The target was glycine/sarcosine/betaine reductase complex component A, from Archaea.

Target sequence: MKLGEKKIIIIGDRDGVHGEEIEDALKRMGYKPVFSCTECFVCTAAGSVDFPNQQKIKELAQTGRPEDFAVLLGVADSEGAEVHARTVTTGDPSYSGVLSGVELHLPVYHMFEPEVKNQVDKSVYDETIGVVEQSLNKKIVDDTIATVRRIREEGSAK

Starting minibinder sequence: MEEILERLELILENGFRNAPDIGKIREFLRRRLERLKRELRRRGLEEYIPRFEEIFERIDRKYQ

Co-folded model of the target and the binder:
Amino acid sequence: MKLGEKKIIIIGDRDGVHGEEIEDALKRMGYKPVFSCTECFVCTAAGSVDFPNQQKIKELAQTGRPEDFAVLLGVADSEGAEVHARTVTTGDPSYSGVLSGVELHLPVYHMFEPEVKNQVDKSVYDETIGVVEQSLNKKIVDDTIATVRRIREEGSAK
Amino acid sequence: MEEILERLELILENGFRNAPDIGKIREFLRRRLERLKRELRRRGLEEYIPRFEEIFERIDRKYQ
């Protein structure tokens, strides 16, 4: 997957990598994300993707084929990663927002994944996204990556 | 905090109403609530936990 070929959607997290940090890093690499937000677990009362953000993602998905997009996650745990990744692939798992029952199947990645991480200059990554990554227990990082990979691969199983 | 409580009520109401399997959505939303309670304790906000539980129980009863 090459970020320069994608309509990039960023879903950051207040307790992980903030969307603004991801967006800044990507812009410094010459990419131009089409949407960026930062989710707040407590503010959204259950860690769901916030309703206005679900609406915007639904609208953007209508502007192309699923494979034209890359959704980049900043959430810093596997449980949150599952909720965010499911929301943009098979539907909002809480059934609470506009993506309830809506299967967008957008390709979803986590910023910590080597495939994504390696598309950002090491110096840029290390001073932004890498600060958060290094602050986390290695198992949490690995479980978060594995969760997003699993959900992405489930969407391509057929 | 009142805004967060209102948002939880909306999420629960929509989830119980919209989900195709009420048993599965109940289990999912309970897990989300338990995660929220852990975050509230970590942030020193455990005094609000009873209010969150009351909202869950009220809406859960509505959709029995």

All structures and binding effects described here were computed, and none was measured.

The first design combined R35H, L36M and E39Y in the binder's second helix, and its interface was predicted to be less stable than the starting one. Y39 replaced a like-charge clash with target D15 by a hydrogen bond. However, H35 lost arginine's salt bridges to target D77 and E79, and M36 no longer lay against target F41. The lost charge pairing may have outweighed the gain, though the edits could not be separated. The starting sequence remained the working design.

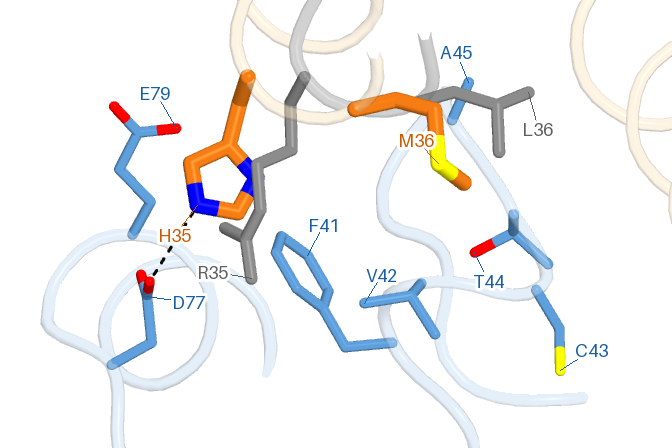
R35H and L36M near target F41, V42, A45, D77 and E79, with old side chains in gray, new ones in orange and target residues in blue. Throughout, dashed lines are the polar contacts of just the one model drawn; the text follows the consensus of the predictions, so the two can differ.

I11F, in the first helix, was predicted to make an equally effective binder. Isoleucine had rested on target A46 and S96, while the larger ring reached A45, S48, S94 and S96. Binder I4 and L36 both lost touch with target A45, so the extra bulk seemed to redistribute contact more than add to it. I11 stayed.

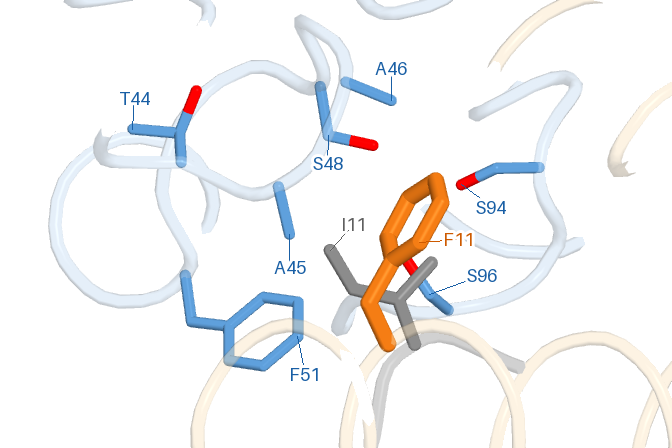
I11F beside target A45, A46, S48, S94 and S96.

For F28Y, in the second helix, the computed verdict was improved binding. The ring stayed on target P93 and S94 but left V83, and binder R32 lost its salt bridge to target E79. Tyrosine adds a hydroxyl to the same flat ring, which might suit the exposed backbone nearby, but this model showed no new hydrogen bond to explain the gain. F28Y entered the working design.

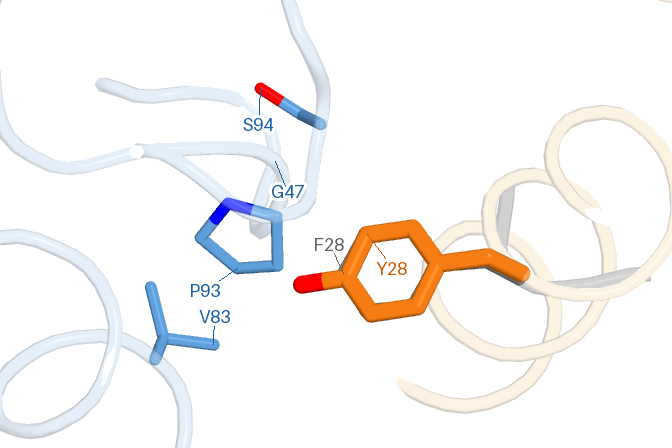
F28Y among target G47, V83, P93 and S94.

With R7E, N14Q and R32Q, the complex was expected to form about as readily as before. E7 turned a salt bridge with target D50 into a like-charge encounter, while Q14 preserved the hydrogen bond to the backbone of target S96. Q32 gave up a backbone bond to target A46, but binder Y28 gained one to target G47. Gains and losses may have cancelled, and the edits were not kept.

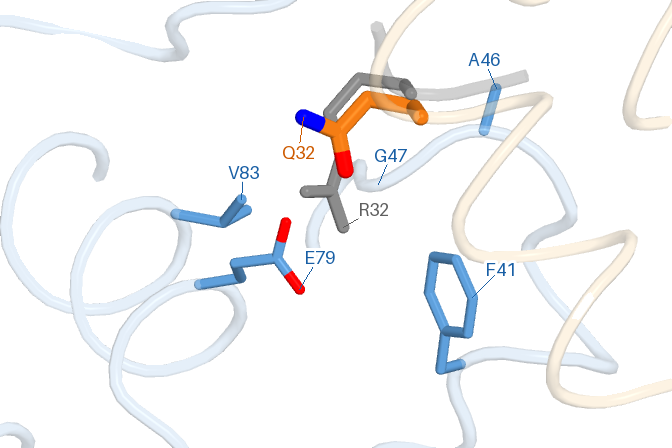
R32Q near target A46, G47 and E79.

P20Y, Y28L and R32Y together appeared, in the prediction, to impair binding severely. The variant could not be placed reliably on the target, so its contacts were unknown. The edits removed a rigid loop proline that had touched target Y95, the ring over target P93 and S94, and an arginine bonded to the backbone of target A46. Any of these could have mattered, and the set was discarded.

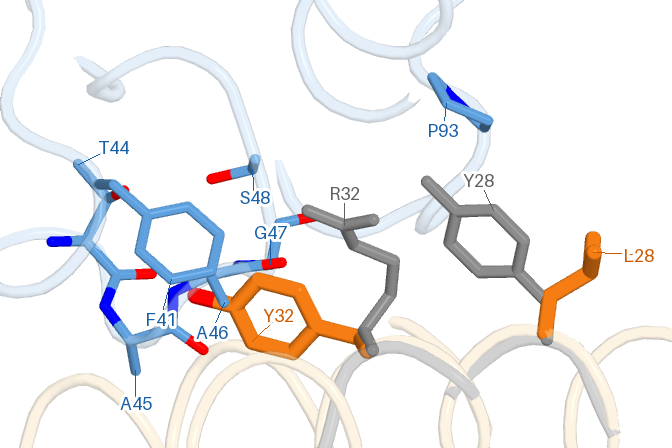
R32Y and Y28L, laid onto the earlier design's pose, near target A46, G47 and P93.

The variant with A19W, I25Q and L36Y was expected to bind far less tightly than the working design. Again no dependable binding arrangement emerged. Binder A19 had sat against target Y95, I25 against S94, and L36 against V42, A45 and A46. Two bulky rings and a polar amide may have fitted these close contacts poorly, and none was retained.

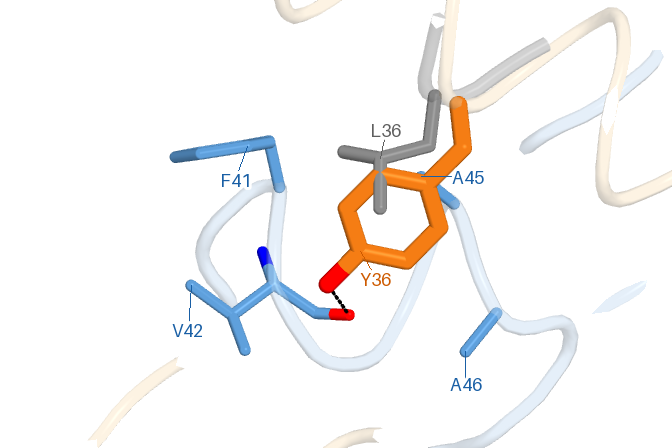
L36Y beside target F41, V42, A45 and A46.

After R35K, the modelled interface was about as stable as before. Lysine maintained the contacts with target F41 and E79, including the salt bridge to E79, and also paired with D77. A long, positively charged side chain of either kind seemed to suit this acidic patch. With no clear gain, R35 stayed.

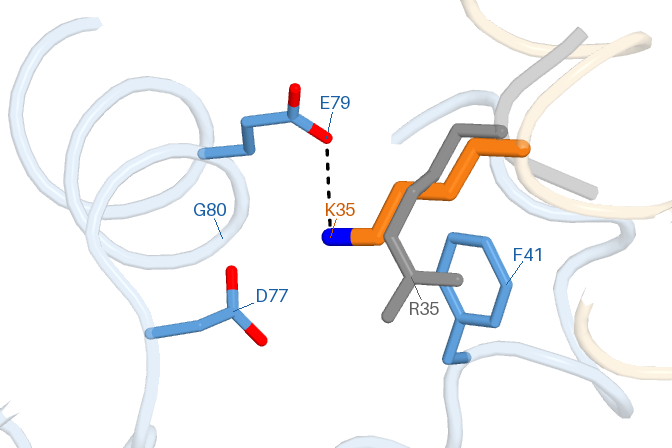
R35K near target F41, D77 and E79.

R7L, I11L and R43N made a weaker predicted binder. L7 exchanged the salt bridge to target D50 for contact with C43 and F51, and L11 shifted from target G47 and F51 toward A46 and S48. N43 lost the salt bridge to target D15 and found no lasting partner. Binder I4 and L8 also left target A45, so a looser fit of the first helix may have contributed. The working design was unchanged.

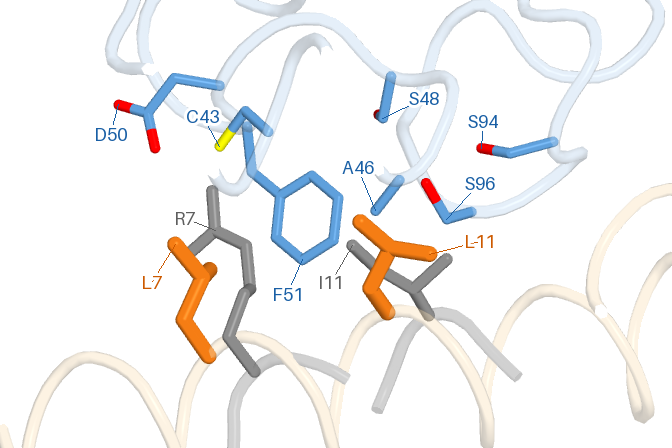
I11L and R7L near target C43, A46, S48, D50, F51 and S96.

For R35N, R38W and E39D, the computed verdict was greatly weakened binding. Both arginines had formed salt bridges with target E79. N35 managed only a hydrogen bond to it, W38 made no sustained contact, and the shorter D39 merely grazed target F41 and A45. Stripping positive charge from beside an acidic patch was a likely cause, and the edits were dropped.

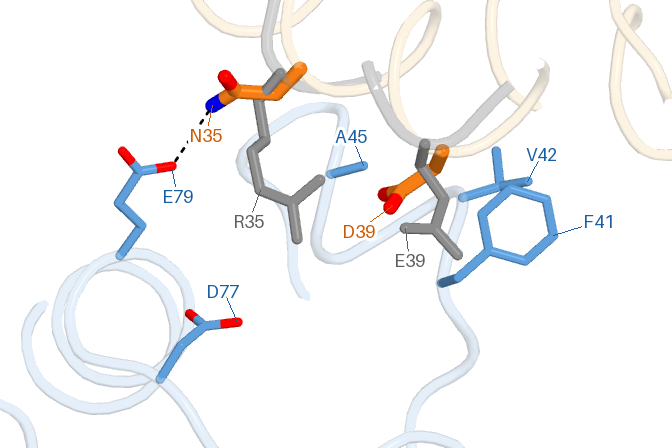
R35N and E39D near target F41, V42, D77 and E79.

With R7Q, P20Q and R32K, the complex was expected to form much less readily. Its arrangement was too uncertain to read contacts from. The original binder residues had engaged target D50, Y95 and A46, respectively. This was another failed combination that replaced P20, hinting that proline helped shape the loop, although positions 20 and 32 had changed together both times. Nothing was carried forward.

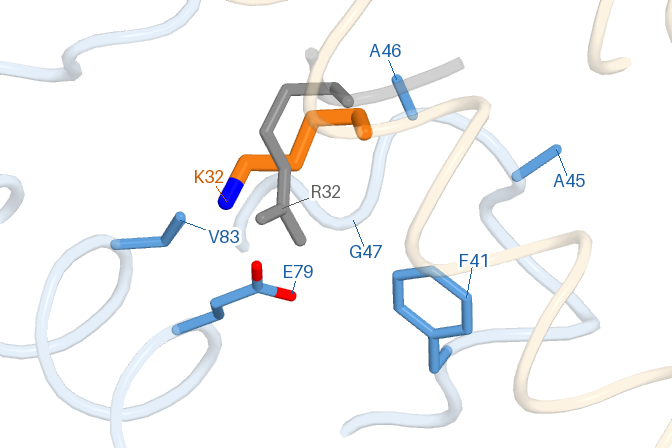
R32K near target A45, A46, G47 and E79.

E6A, R7Q and L29H appeared to improve binding in the model. Position 6 stayed clear of the target, and Q7 kept its contact with target T44 while losing the salt bridge to D50. Where leucine had only brushed target S94, H29 lay against it and hydrogen-bonded to its backbone. Binder Y28 also bonded to the backbone of target G47. Histidine's ability to pair with exposed backbone was the most plausible source of the gain, though it was not tested alone. All three edits joined the working design.

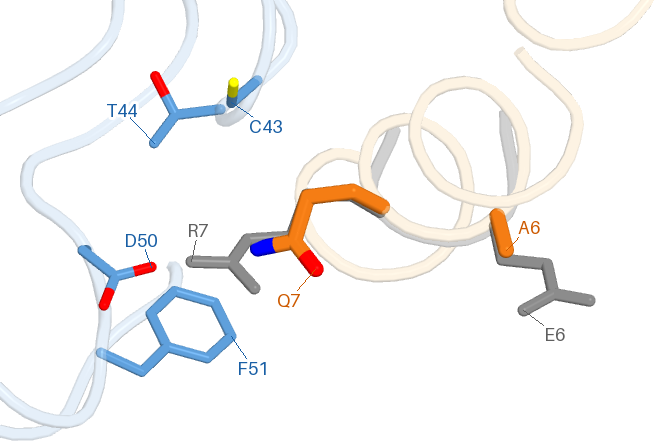
R7Q and E6A near target C43, T44, D50 and F51.

The variant with L8Y, R17K and R32Y was expected to bind more tightly than the working design. Position 8 moved its contact from target A45 to A46, and position 17 remained off the interface. Y32 surrendered arginine's salt bridge to target E79 and backbone bond to A46, but spread across A46, G47 and V83 and hydrogen-bonded to the E79 backbone. Binder R31 gained a salt bridge to target E82, and R35 a bond to the backbone of target T44. All three edits were kept. R32Y had earlier failed alongside P20Y and Y28L, so its effect presumably depended on the residues around it.

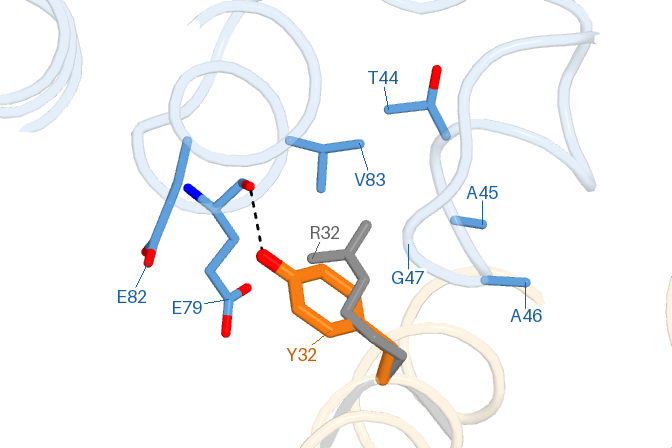
R32Y among target A46, G47, E79 and V83.

I4L left the predicted stability of the interface about the same. Both side chains touched target V42 near the start of the first helix, and this nonpolar contact seemed indifferent to where the chain branched. I4 stayed.

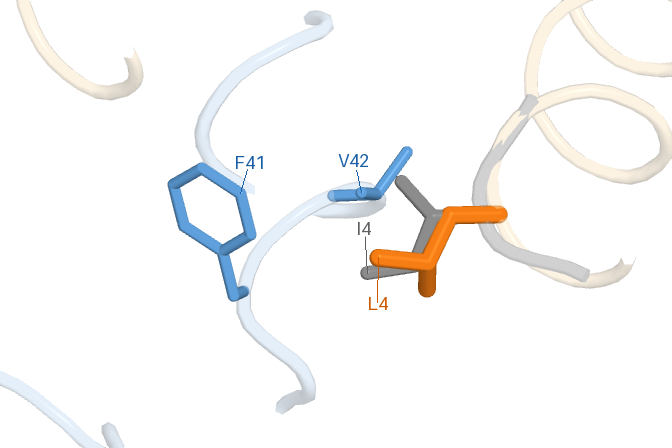
I4L beside target F41 and V42.

Y28D, L36F and R43Q made a far weaker predicted binder. The short, charged D28 hardly reached target P93 and lost the contact with S94 and the backbone bond to G47. F36 kept leucine's contacts and added target V42, while Q43 lost the salt bridge to target D15. Binder R31 and Y32 also lost their links to target E82 and E79. Removal of the ring at 28 was a strong suspect, and the edits were rejected.

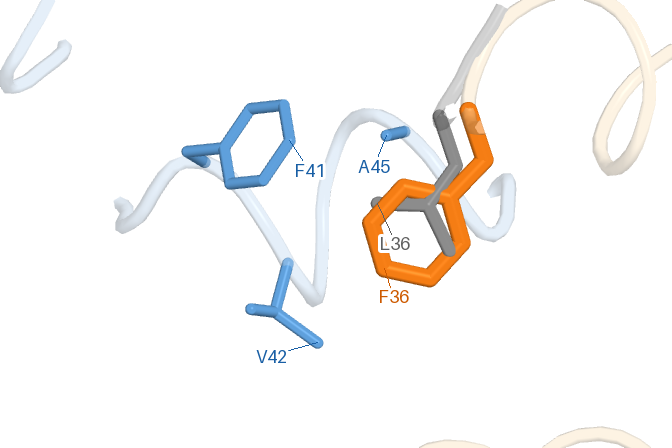
L36F beside target F41, V42 and A45.

For I4L, Y32H and L36Q, the computed verdict was essentially unchanged binding. L4 still touched target V42. H32 lost target V83 and E79 but hydrogen-bonded to the backbone at A45 and G47, while Q36 left target F41 and bonded to the V42 backbone. Polar side chains seemed acceptable here when they found backbone partners, but the set offered no advantage and was not adopted.

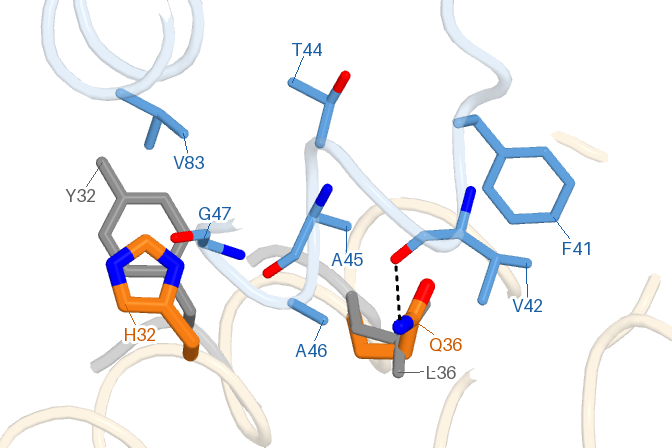
Y32H and L36Q near target F41, V42, A45, A46, G47 and V83.

With L36M alone, the complex was expected to form about as readily as before. Flexible, nonpolar methionine kept target F41 and A45 and added V42, while binder R35 lost its bond to the backbone of target T44. This suggested that H35 or Y39 had been the greater problem in the first design, although the surrounding sequence had since changed. L36 stayed.

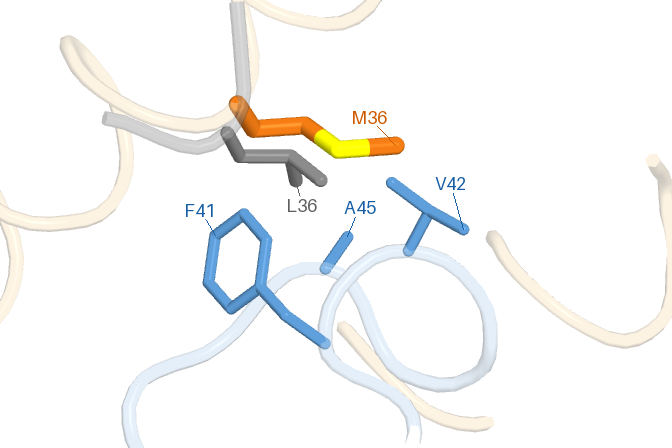
L36M beside target F41, V42 and A45.

G15W, in the first helix, appeared to impair binding severely in the prediction. No credible docked structure resulted. Glycine had lain just within reach of target S94, Y95 and S96, and its lack of a side chain probably let the helix approach that loop closely. Tryptophan would have needed much more room, and G15 was retained.

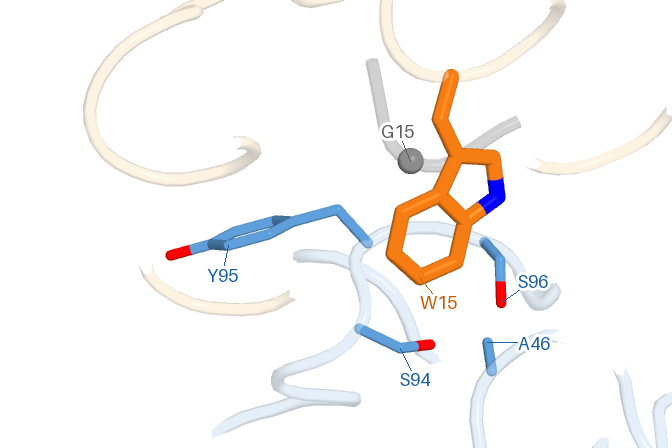
G15W beside target S94, Y95 and S96.

The variant with I4F, E9D and R43A was expected to bind about as well as the working design. F4 touched target V42 as isoleucine had, and position 9 stayed away from the target. A43 lost the salt bridge to target D15 and the contact with F41 at no evident net cost. Loss of that bridge was therefore unlikely to explain, by itself, the earlier setbacks involving R43N and R43Q. The edits were not kept.

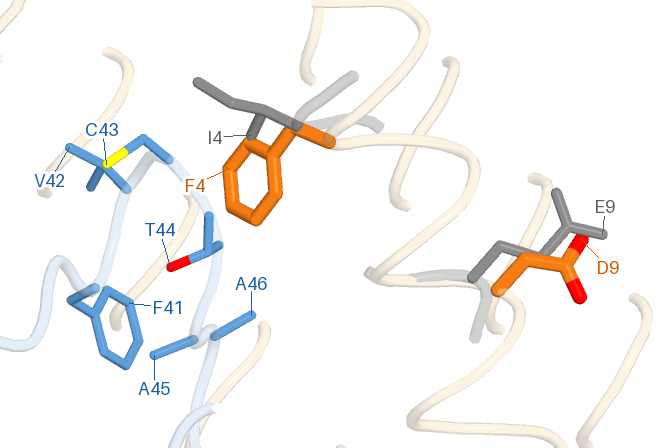
I4F and E9D near target F41, V42 and A45.

After Y28N, the modelled interface was less stable. Asparagine scarcely reached target P93 and lost both the S94 contact and the backbone bond to G47. Binder R31 and Y32 lost their links to target E82 and E79, just as in the design containing Y28D. This isolated edit suggested that polarity could not replace the ring's reach and surface. Y28 stayed.

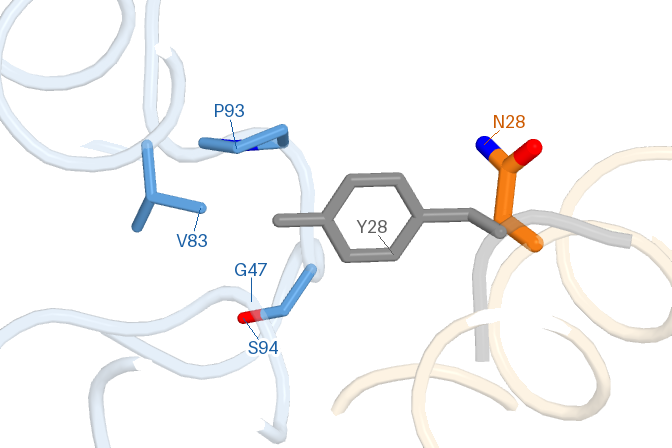
Y28N among target G47, V83, P93 and S94.

The best design overall carried E6A, R7Q, L8Y, R17K, F28Y, L29H and R32Y. It was predicted to bind far better than the start, with a confidently modelled interface.

Final minibinder sequence: MEEILAQYELILENGFKNAPDIGKIREYHRRYLERLKRELRRRGLEEYIPRFEEIFERIDRKYQ

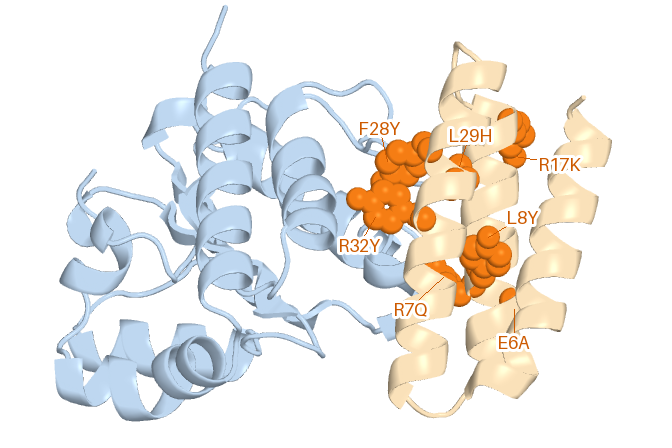
The final complex, with the target in pale blue, the binder in pale orange and side chains that differ from the start as orange spheres.

For this target, the predictions favored binder side chains that combined a ring with hydrogen bonding to exposed backbone. The clearest case was tyrosine at 28, covering target G47, P93 and S94, where smaller replacements always fared worse. Histidine at 29 against target S94 and tyrosine at 32 across target A46, G47, E79 and V83 followed the same pattern, although both arrived with other edits. The acidic patch of target D77, E79 and E82 appeared to suit long, positive side chains at binder positions 31, 35 and 38, with lysine serving as well as arginine at 35.

Near target S94 to S96, the predictions favored keeping binder G15 small and, more tentatively, preserving A19, P20 and I25. Binder N14 and N18 supplied further backbone hydrogen bonds there. Position 4 accepted several nonpolar residues, 11 accepted isoleucine or phenylalanine, and 36 accepted leucine, methionine or, in combination, glutamine. The salt bridges from binder positions 7 and 43 appeared dispensable. The changes to avoid were bulk at 15, loss of the ring at 28 and, on the evidence of combined edits, loss of positive charge facing target E79 from positions 35 and 38.